# Mutating an antibody Fv against a Flavobacteriales metal transporter

The starting design is an antibody Fv, modelled against a largely helical surface of a metal transporter from Flavobacteriales.

Target sequence: MKKIIFLLLLLPFFAFGQSKGKSVKESFLVDGNCNMCKNRIETATLKLNGVKYVNWDSKSSNFSIIYNSKKVTIDEIRTRIAEVGHDNGKYKASLETYDELPNCCRYRHTGKH

Starting design: VH: QVQLQESGPGLVKPSETLSLTCTVSGFSVLVSTGHWVRQAPGKGLEWLGVIYMLGQTNYNTPFTSRLTISVDTSKNQFSLKLSSVTAADTAVYYCARSLDRAFDHWGQGTLVTVSS VL: EIVLTQSPDFQSVTPKEKVTITCRASQSVGSLLHWYQQKPDQSPKLLIKHASTLHSGIPSRFSGSGSGTDFTLTINSLEAEDAATYYCQQSYLDLRTFGQGTKLEIK

Backbone model:
């Protein structure tokens, strides 16, 4: 009984020791139009190891993220967003990827920047 | 080389769910999309819907209440489920990929018969 | 919904003749109109994409033209292997639609 309780107390300590890193909050514009864009942008970034929180607002185009800077970089995050078809500053989706987006996600012709 | 292949039961009872899988090889899902198209015997082609690699879907209007398309990127597969089938759903079912918004590669097709 | 209407529904043609098939869209689809060939018991095959671009490996006797609502597939000097059903398909927005098909038979 006492040995089992001791082993359970060690599990949280081991988990905390492996997740040490600086939490970073960042915001930037990501091009998109609609809730389908929101799902795409958020899903793609949440799949990156070290991302803790994301939110993309369809009205403002503002993307907010919290991530572990020891596990993922802002360059990797912004590259992933462009890889799935969403321009964000100097990070641009390829024409091939952009052309296959859902119609509501085709932002290059809507004037939203 | 790009290949698509449909698999699933060829016989489905009325009121049950038709379920098919498309196994894909030879292309990146980041640059293309998956589609389902069917053809009833002696009839024309009917587009059913599309799935994008992140799981977004658009369905042809008559099917929005019965159709579910899903993707499993780890298996390089996407799937079709059509609920509450009737004899009118008897058809050859094709999966196809889209590139440049055209269907440039098609599976061989699989006949699904809805019968008691 | 964008409806595509093909003409004719059926045509019996002599080898080496020129064949023209039309597709009319219920609203403009720009150049986002594609043509497919389907032989009996086979999958459709892409012939022409974006109204006029010949797909890789398709014989040069096939050509496409048009934009907006009116499109044409032309087969210059028909061959016996061209007996098939031909479909137009639009990809303008998120939904896809096919024309009803045009069946070509050899006399």
């Amino acid at each position: 009984m006492k040995k089992i309780i001791f082993l359970l107390l060690l599990l949280p300590f081991f988990a905390f020791g492996q997740s040490k890193g600086k939490s970073v909050k960042e915001s930037f514009l990501v091009d998109g139009n609609c809730n389908m864009c929101k799902n795409r942008i958020e899903t793609a970034t949440l799949k990156l190891n070290g991302v803790k929180y994301v939110n993309w607002d369809s009205k403002s185009s503002n993307f907010s993220i919290i991530y572990n800077s020891k596990k993922v970089t802002i360059d990797e995050i912004r590259t992933r967003i462009a890889e799935v078809g969403h321009d964000n500053g100097k990070y641009k989706a390829s024409l091939e990827t952009y052309d296959e987006l859902p119609n509501c996600c085709r932002y290059r012709h809507t004037g939203k920047h | 080389q790009v290949q698509l292949q449909e698999s699933g039961p060829g016989l489905v009872k009325p009121s049950e769910t038709l379920s098919l899988t498309c196994t894909v090889s030879g292309f990146s899902v980041l640059v293309s999309t998956g589609h389902w198209v069917r053809q009833a015997p002696g009839k024309g082609l009917e587009w059913l819907g599309v799935i994008y690699m992140l799981g977004q879907t658009n369905y042809n209007t008559p099917f929005t209440s019965r159709l579910t398309i899903s993707v499993d990127t780890s298996k390089n597969q996407f799937s079709l489920k059509l609920s509450s089938v009737t004899a009118a759903d008897t058809a050859v079912y094709y999966c196809a990929r889209s590139l440049d918004r055209a269907f440039d590669h098609w599976g061989q097709g699989t006949l699904v018969t809805v019968s008691s | 919904e964008i409806v595509l209407t093909q003409s004719p529904d059926f045509q019996s043609v002599t080898p080496k003749e020129k064949v023209t098939i039309t597709c009319r869209a219920s609203q403009s689809v720009g150049s986002l109109l594609h043509w497919y060939q389907q032989k009996p018991d086979q999958s459709p095959k892409l012939l022409i994409k974006h109204a006029s671009t010949l797909h890789s490996g398709i014989p040069s006797r096939f050509s496409g033209s048009g934009s907006g609502t009116d499109f044409t597939l032309t087969i210059n000097s028909l061959e016996a292997e061209d007996a098939a059903t031909y479909y137009c398909q639009q990809s303008y927005l998120d939904l896809r639609t096919f024309g009803q098909g045009t069946k070509l038979e050899i006399k």

Numbering is sequential along each chain, and binder residues are marked heavy or light. In CDR-H2, heavy Tyr52 rests against target Leu101 and Pro102, while heavy Met53, Leu54 and Gln56 together cover target Met36, Arg40 and Val84. Target Glu100 takes hydrogen bonds from heavy Thr33, heavy Ser98 and the CDR-H3 backbone. Light Asp94 meets target Pro102 and Asn103.

All structures and outcomes here come from computational prediction, with no laboratory measurement behind them. Each variant is built on, and compared with, the best design so far, called the incumbent.

## 1. Heavy Leu54Ala

Q: What does shortening a CDR-H2 side chain with heavy Leu54Ala do?

A: It is predicted to boost binding greatly, and this variant becomes the incumbent. Leucine lies against target Arg40 and Val84, whereas alanine touches target Arg40 and Thr43. Heavy Gln56 loses its packing against target Arg40, but heavy Leu30 now reaches target Lys47, and heavy Val31 reaches target Glu83 and Val84. The smaller residue may let CDR-H1 settle closer to the helices.

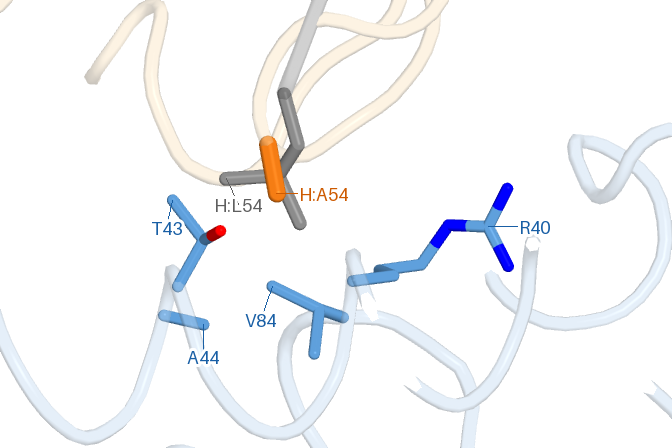
Heavy Leu54Ala, with the old side chain in gray, the new one in orange, and target Arg40, Thr43, Ala44 and Val84 in blue. Dashes in these pictures mark polar contacts in a single prediction; the text goes by what most predictions agree on, which may be fewer bonds.

## 2. Heavy Ser28Arg and light Leu93Ser

Q: How do heavy Ser28Arg in CDR-H1 and light Leu93Ser in CDR-L3 fare together?

A: The predicted effect is positive, and both are carried forward. Heavy Ser28 has no consistent partner, but arginine forms a salt bridge with target Glu83, despite the nearby positive charge of target Arg80. Light residue 93 only grazes target Asn103 either way. Heavy Arg101 and the light Tyr92 backbone gain hydrogen bonds to that asparagine. The salt bridge plausibly helps, though neither mutation is tested alone.

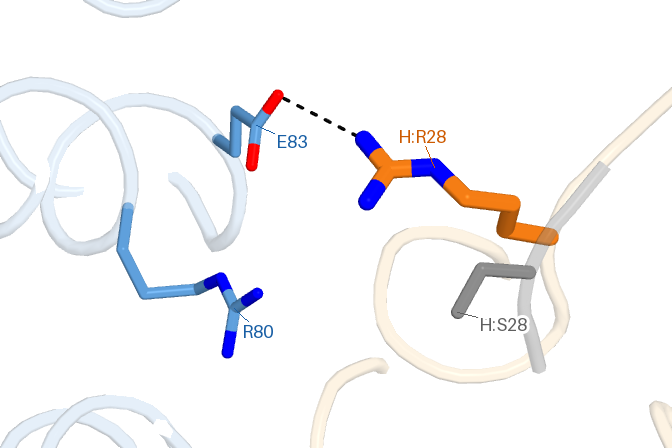
Heavy Ser28Arg beside target Arg80 and Glu83.

## 3. Heavy Tyr52Asp

Q: What happens when heavy Tyr52Asp exchanges a CDR-H2 ring for an acid?

A: Binding is predicted to diminish sharply, so the incumbent stays. Aspartate makes a salt bridge with target Arg40 in place of the ring's contact with target Pro102. Heavy Thr33 also loses its hydrogen bond to target Glu100. The new charge pair apparently cannot repay these losses.

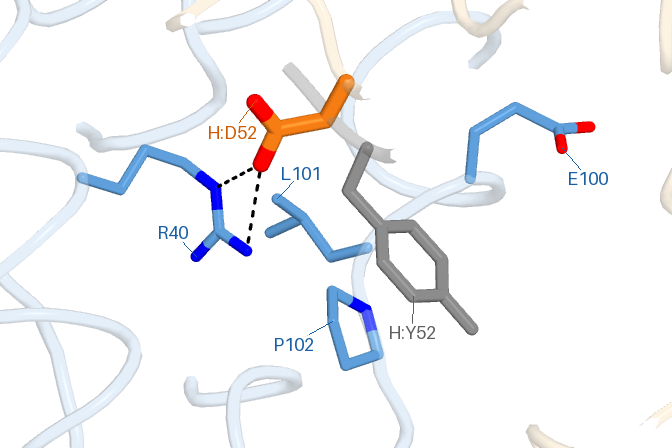
Heavy Tyr52Asp with target Arg40, Glu100, Leu101 and Pro102.

## 4. Heavy Tyr52Asn

Q: How does a neutral amide, heavy Tyr52Asn, fare at the same position?

A: It is predicted to impair binding severely and is dropped. The variant has no reliable placement on the target, so its contacts cannot be read. Since an uncharged replacement also suffers, the likely problem is removing the ring from target Pro102, as aromatic faces pair well with proline.

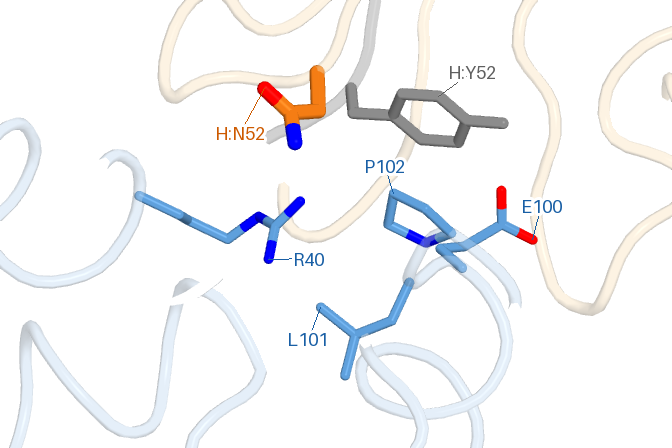
Heavy Tyr52Asn laid onto the incumbent's pose, with target Arg40, Glu100, Leu101 and Pro102.

## 5. Light Asp94Leu

Q: What comes of making a CDR-L3 residue hydrophobic with light Asp94Leu?

A: The predicted effect is strongly negative, and aspartate stays. It lies against target Pro102 and Asn103 and hydrogen-bonds to the latter's backbone. With leucine, no dependable arrangement of the complex emerges. A hydrocarbon side chain cannot supply that bond and may suit this polar spot poorly.

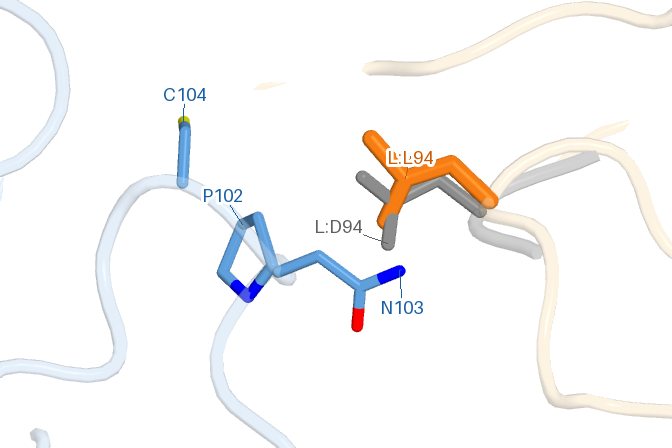
Light Asp94Leu overlaid on the incumbent's pose, near target Pro102, Asn103 and Cys104.

## 6. Heavy Ala54Phe

Q: What does an aromatic ring do in CDR-H2, through heavy Ala54Phe?

A: This mutation is predicted to diminish binding greatly, and alanine is kept. Where alanine touches target Arg40, phenylalanine spreads over target Thr43, Ala44, Lys47 and Val84. However, heavy Arg28 loses its salt bridge, and heavy Leu30 leaves target Lys47 and Arg80. As with leucine, bulk here seems to hold CDR-H1 away.

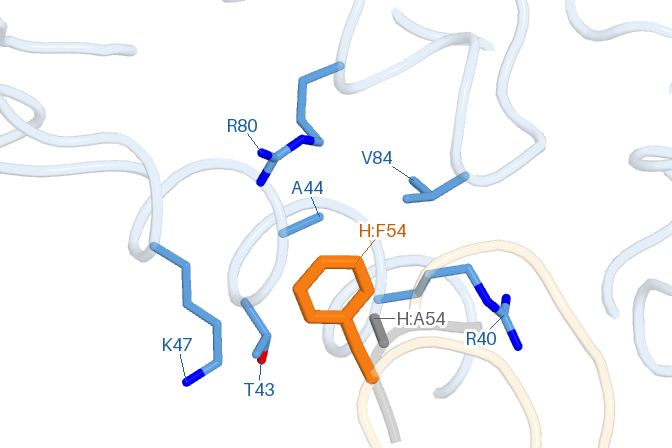
Heavy Ala54Phe among target Arg40, Thr43, Ala44, Lys47, Arg80 and Val84.

## 7. Light Asp94Ile

Q: How does a beta-branched side chain, light Asp94Ile, behave in CDR-L3?

A: It is predicted to impair binding severely, leaving the incumbent in place. The modelled complex is too uncertain to interpret. Like leucine, isoleucine cannot replace aspartate's hydrogen bond to the target Asn103 backbone, which again suggests that bulky hydrophobic residues fit badly here.

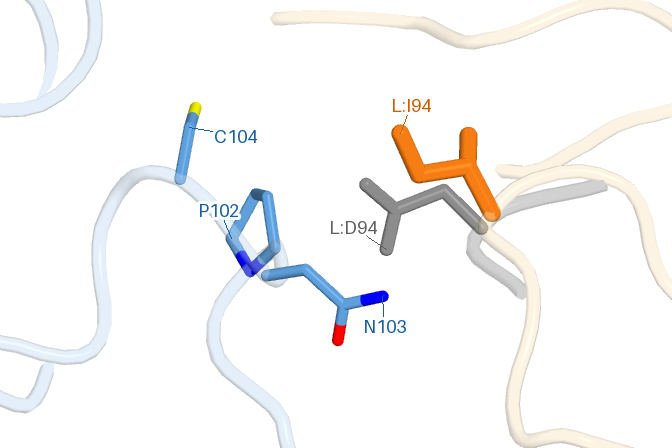
Light Asp94Ile laid onto the incumbent's pose, with target Pro102, Asn103 and Cys104.

## 8. Heavy Gln56Gly

Q: What follows when heavy Gln56Gly removes a CDR-H2 side chain?

A: Predicted binding is essentially unchanged, and the incumbent keeps glutamine. That residue touches and hydrogen-bonds to target Met36 and Arg40. Glycine makes no lasting contact, while heavy Ala54 picks up target Ala44. The glutamine's bonds may be worth little overall, perhaps because water can replace them.

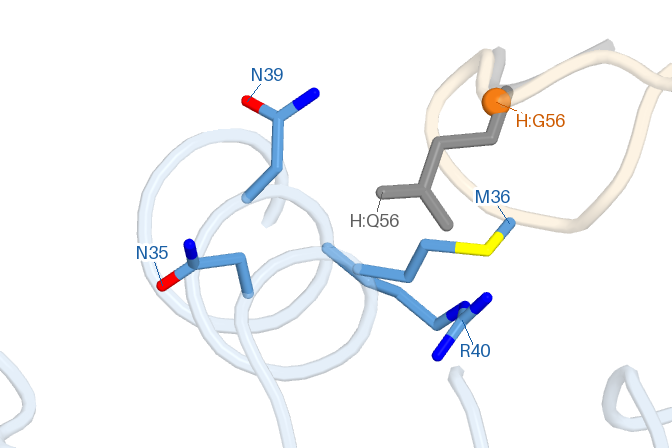
Heavy Gln56Gly with target Asn35, Met36, Asn39 and Arg40.

## 9. Heavy Thr33Lys

Q: What is the effect of heavy Thr33Lys, which puts a positive charge in CDR-H1?

A: The predicted effect is large and negative, so threonine remains. Threonine sits against target Glu100 and hydrogen-bonds to it, while the lysine variant cannot be placed with confidence. Although lysine complements glutamate in charge, it is probably too long for this space.

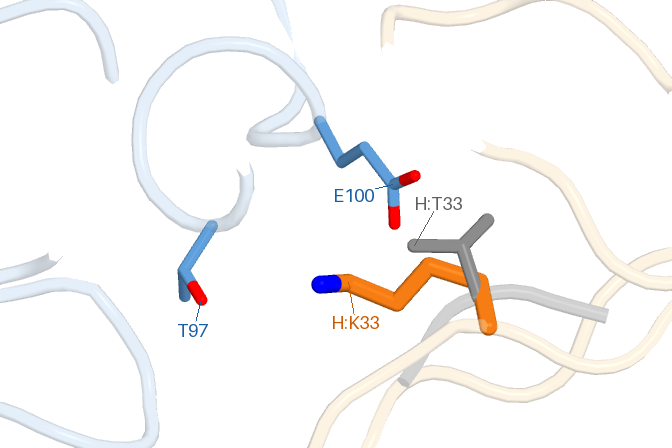
Heavy Thr33Lys with target Thr97 and Glu100.

## 10. Heavy Thr33Ile

Q: What about heavy Thr33Ile, which keeps the branching without the hydroxyl?

A: It is predicted to diminish binding and is set aside. Isoleucine still touches target Glu100 but cannot hydrogen-bond through its side chain. The heavy Leu99 backbone gains a bond to that glutamate, apparently without making up the difference. The milder penalty than with lysine suggests that both shape and hydroxyl matter.

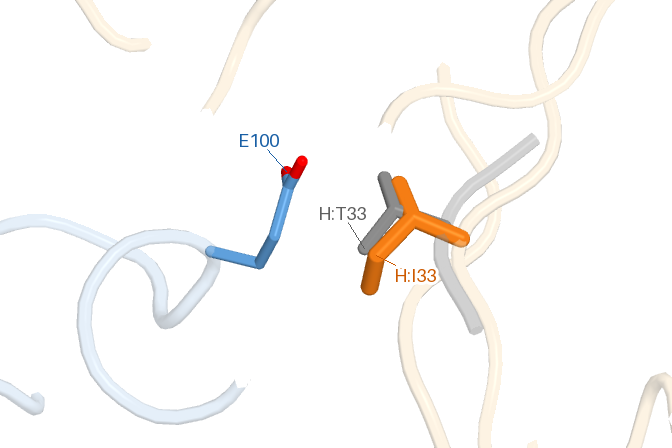
Heavy Thr33Ile beside target Glu100.

## 11. Heavy Tyr52Trp and heavy Gln56Glu

Q: How does CDR-H2 respond to heavy Tyr52Trp with heavy Gln56Glu?

A: Together they are predicted to impair binding greatly, and neither is kept. Tryptophan retains tyrosine's contact with target Pro102, adds target Leu101 and hydrogen-bonds to the target Glu100 backbone. Glutamate turns glutamine's hydrogen bond with target Arg40 into a salt bridge. Elsewhere, heavy Leu30 loses target Lys47 and heavy Met53 loses target Thr97. These mixed changes do not readily explain so large a drop, and neither mutation can be singled out.

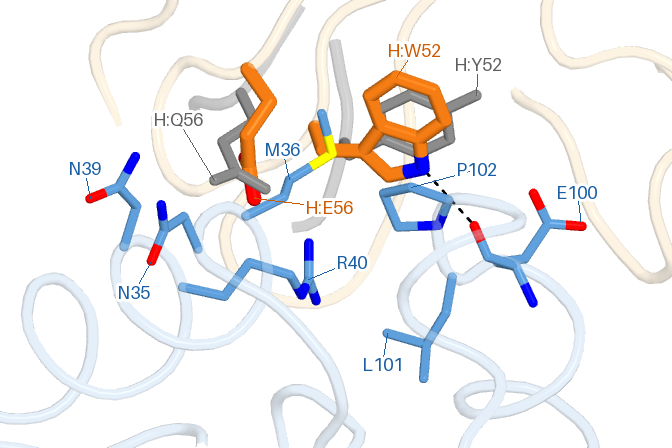
Heavy Tyr52Trp and Gln56Glu with target Met36, Arg40, Glu100, Leu101 and Pro102.

## 12. Heavy Asp100Ser

Q: What happens when heavy Asp100Ser takes a charge out of CDR-H3?

A: Binding is predicted to improve, making this the new incumbent. Aspartate sits near target Glu96 and Asp99, which share its negative charge. Serine keeps the backbone hydrogen bond to target Glu100 without that charge. Relief of repulsion is the likely benefit, even though light Asp94 loses touch with target Pro102.

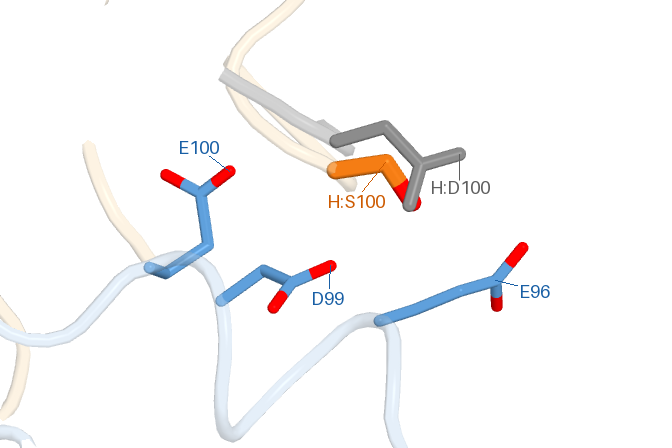
Heavy Asp100Ser near target Glu96, Asp99 and Glu100.

## 13. Heavy Val31Leu

Q: What does a longer CDR-H1 side chain, heavy Val31Leu, change?

A: The predicted effect is about neutral, so valine stays. Valine contacts target Glu83 and Val84, and leucine keeps only the former. Packing also lapses between heavy Leu30 and target Arg80, and between heavy Thr33 and target Glu100. The interface seems to tolerate this much rearrangement.

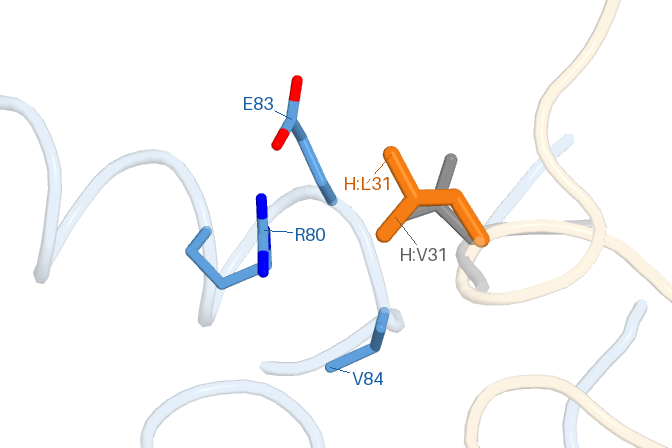
Heavy Val31Leu with target Arg80, Glu83 and Val84.

## 14. Heavy Tyr52Ser and light Tyr92Asp

Q: What results from heavy Tyr52Ser in CDR-H2 plus light Tyr92Asp in CDR-L3?

A: The pair is predicted to diminish binding sharply and is discarded. In the incumbent, heavy Tyr52 rests on target Pro102 and the light Tyr92 backbone bonds to target Asn103. The variant finds no convincing position. This agrees with the other losses of heavy Tyr52, although the light mutation may contribute.

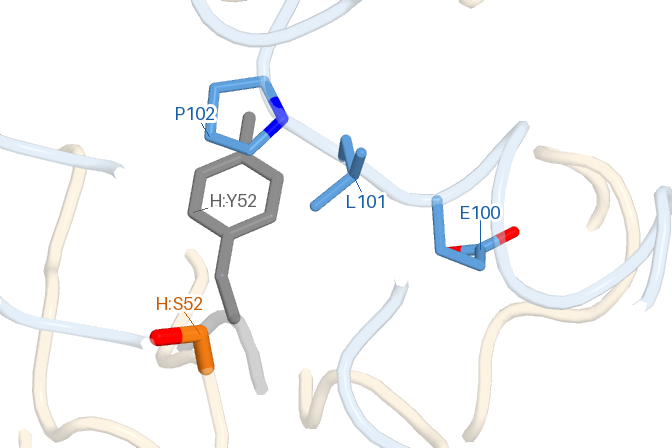
Heavy Tyr52Ser overlaid on the incumbent's pose, with target Glu100, Leu101 and Pro102.

## 15. Heavy Met53Ile

Q: How does heavy Met53Ile, a hydrophobic exchange in CDR-H2, turn out?

A: Its predicted effect is strongly negative, and methionine is retained. Methionine spans target Val84, Thr97, Glu100 and Leu101. Of these, isoleucine keeps only Val84, instead touching target Arg40 and bonding to it through its own backbone. A shorter, branched chain probably cannot follow methionine into this pocket.

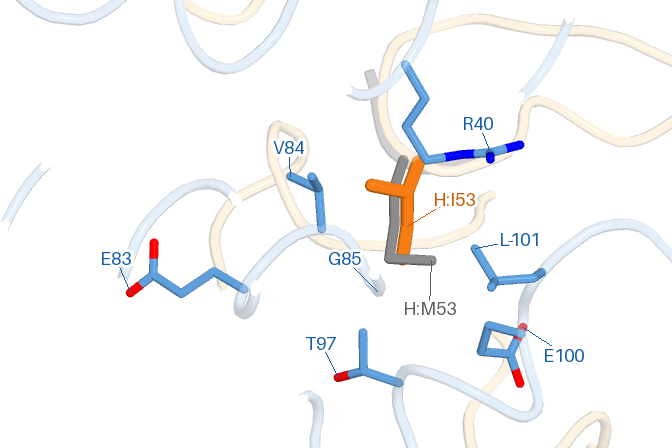
Heavy Met53Ile among target Arg40, Val84, Thr97, Glu100 and Leu101.

## 16. Heavy Thr33Ser and heavy Met53Lys

Q: What do heavy Thr33Ser in CDR-H1 and heavy Met53Lys in CDR-H2 do together?

A: They are predicted to impair binding severely, so the incumbent stands. Serine preserves the hydrogen bond to target Glu100 but not threonine's packing. Lysine touches target Val84 and bonds to the target Glu83 backbone, giving up methionine's other partners. The heavy Arg28 salt bridge also disappears. A charge may be unwelcome in methionine's pocket, but the mutations' shares cannot be separated.

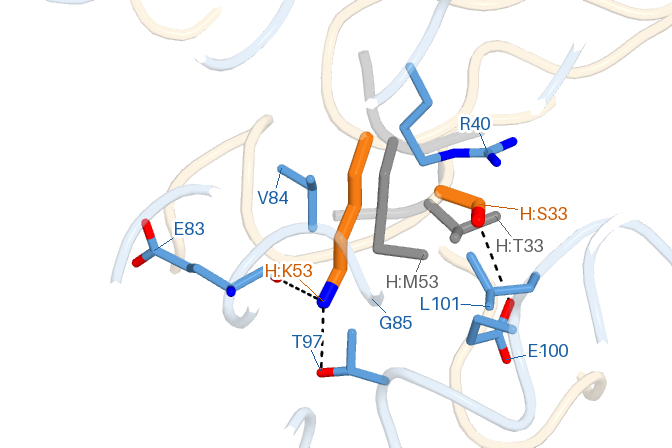
Heavy Thr33Ser and Met53Lys with target Glu83, Val84, Thr97, Glu100 and Leu101.

## 17. Heavy Leu99Lys and light Asp94Ser

Q: How does heavy Leu99Lys in CDR-H3 combine with light Asp94Ser in CDR-L3?

A: Predicted binding stays about level, and neither mutation is adopted. Like leucine, lysine lies against target Glu96 and bonds through its backbone to target Glu100. Serine only brushes target Asn103, losing aspartate's hydrogen bond. Unless the mutations offset each other, that bond is dispensable when light residue 94 stays small and polar.

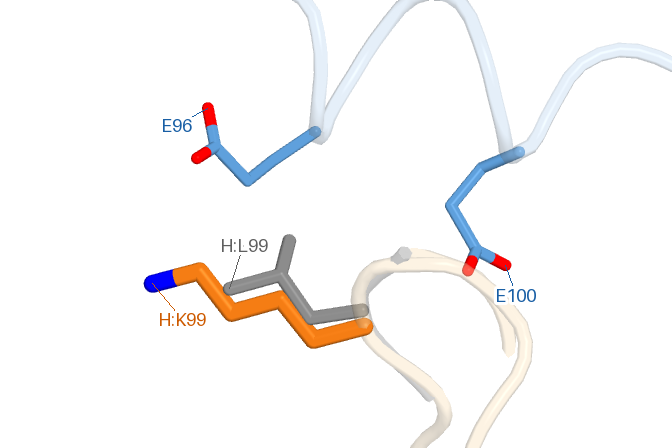
Heavy Leu99Lys beside target Glu96 and Glu100.

## 18. Heavy Met53Trp and heavy Ser98Arg

Q: What happens with heavy Met53Trp in CDR-H2 and heavy Ser98Arg in CDR-H3?

A: Binding is predicted to diminish greatly, and both are dropped. No trustworthy model of the complex results. Tryptophan may overfill methionine's pocket by target Val84, and arginine may crowd the place where serine hydrogen-bonds to target Glu100. Either or both could be responsible.

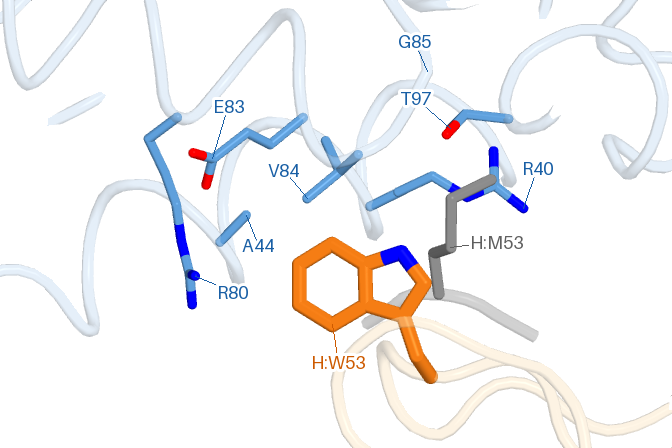
Heavy Met53Trp with target Arg40, Ala44, Arg80, Glu83, Val84, Gly85 and Thr97.

## The best design and what the target favors

The best design is variant 12, carrying heavy Ser28Arg, Leu54Ala and Asp100Ser with light Leu93Ser. It is predicted to bind far better than the starting design.

Final design: VH: QVQLQESGPGLVKPSETLSLTCTVSGFRVLVSTGHWVRQAPGKGLEWLGVIYMAGQTNYNTPFTSRLTISVDTSKNQFSLKLSSVTAADTAVYYCARSLSRAFDHWGQGTLVTVSS VL: EIVLTQSPDFQSVTPKEKVTITCRASQSVGSLLHWYQQKPDQSPKLLIKHASTLHSGIPSRFSGSGSGTDFTLTINSLEAEDAATYYCQQSYSDLRTFGQGTKLEIK

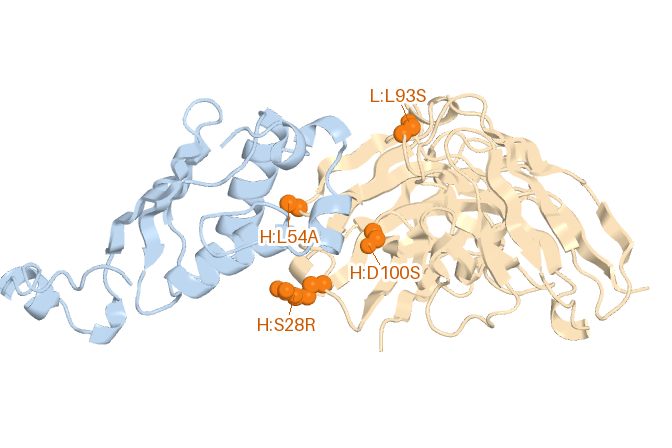
The whole final complex, with the target in pale blue, the binder in pale orange and the side chains that differ from the start as orange spheres.

The predictions favor an interface built around target Glu100, Leu101 and Pro102. Heavy position 33 does best with threonine's compact shape and hydroxyl, heavy 52 with tyrosine's ring, and heavy 53 with methionine's flexible, uncharged chain. Heavy Ser98 and the CDR-H3 backbone complete the hydrogen bonding to target Glu100.

Around that core, they favor a small residue at heavy 54, a neutral one at heavy 100 beside the target's acidic helix, and a small polar one at light 94. Arginine at heavy 28, facing target Glu83, is supported only in combination with light Ser93. Heavy 31, 56 and possibly 99 appear more tolerant.

The changes to avoid, by these predictions, are bulk at heavy 54, lysine or isoleucine at heavy 33, large hydrophobic residues at light 94, and trading heavy Tyr52 or Met53 for new contacts nearby.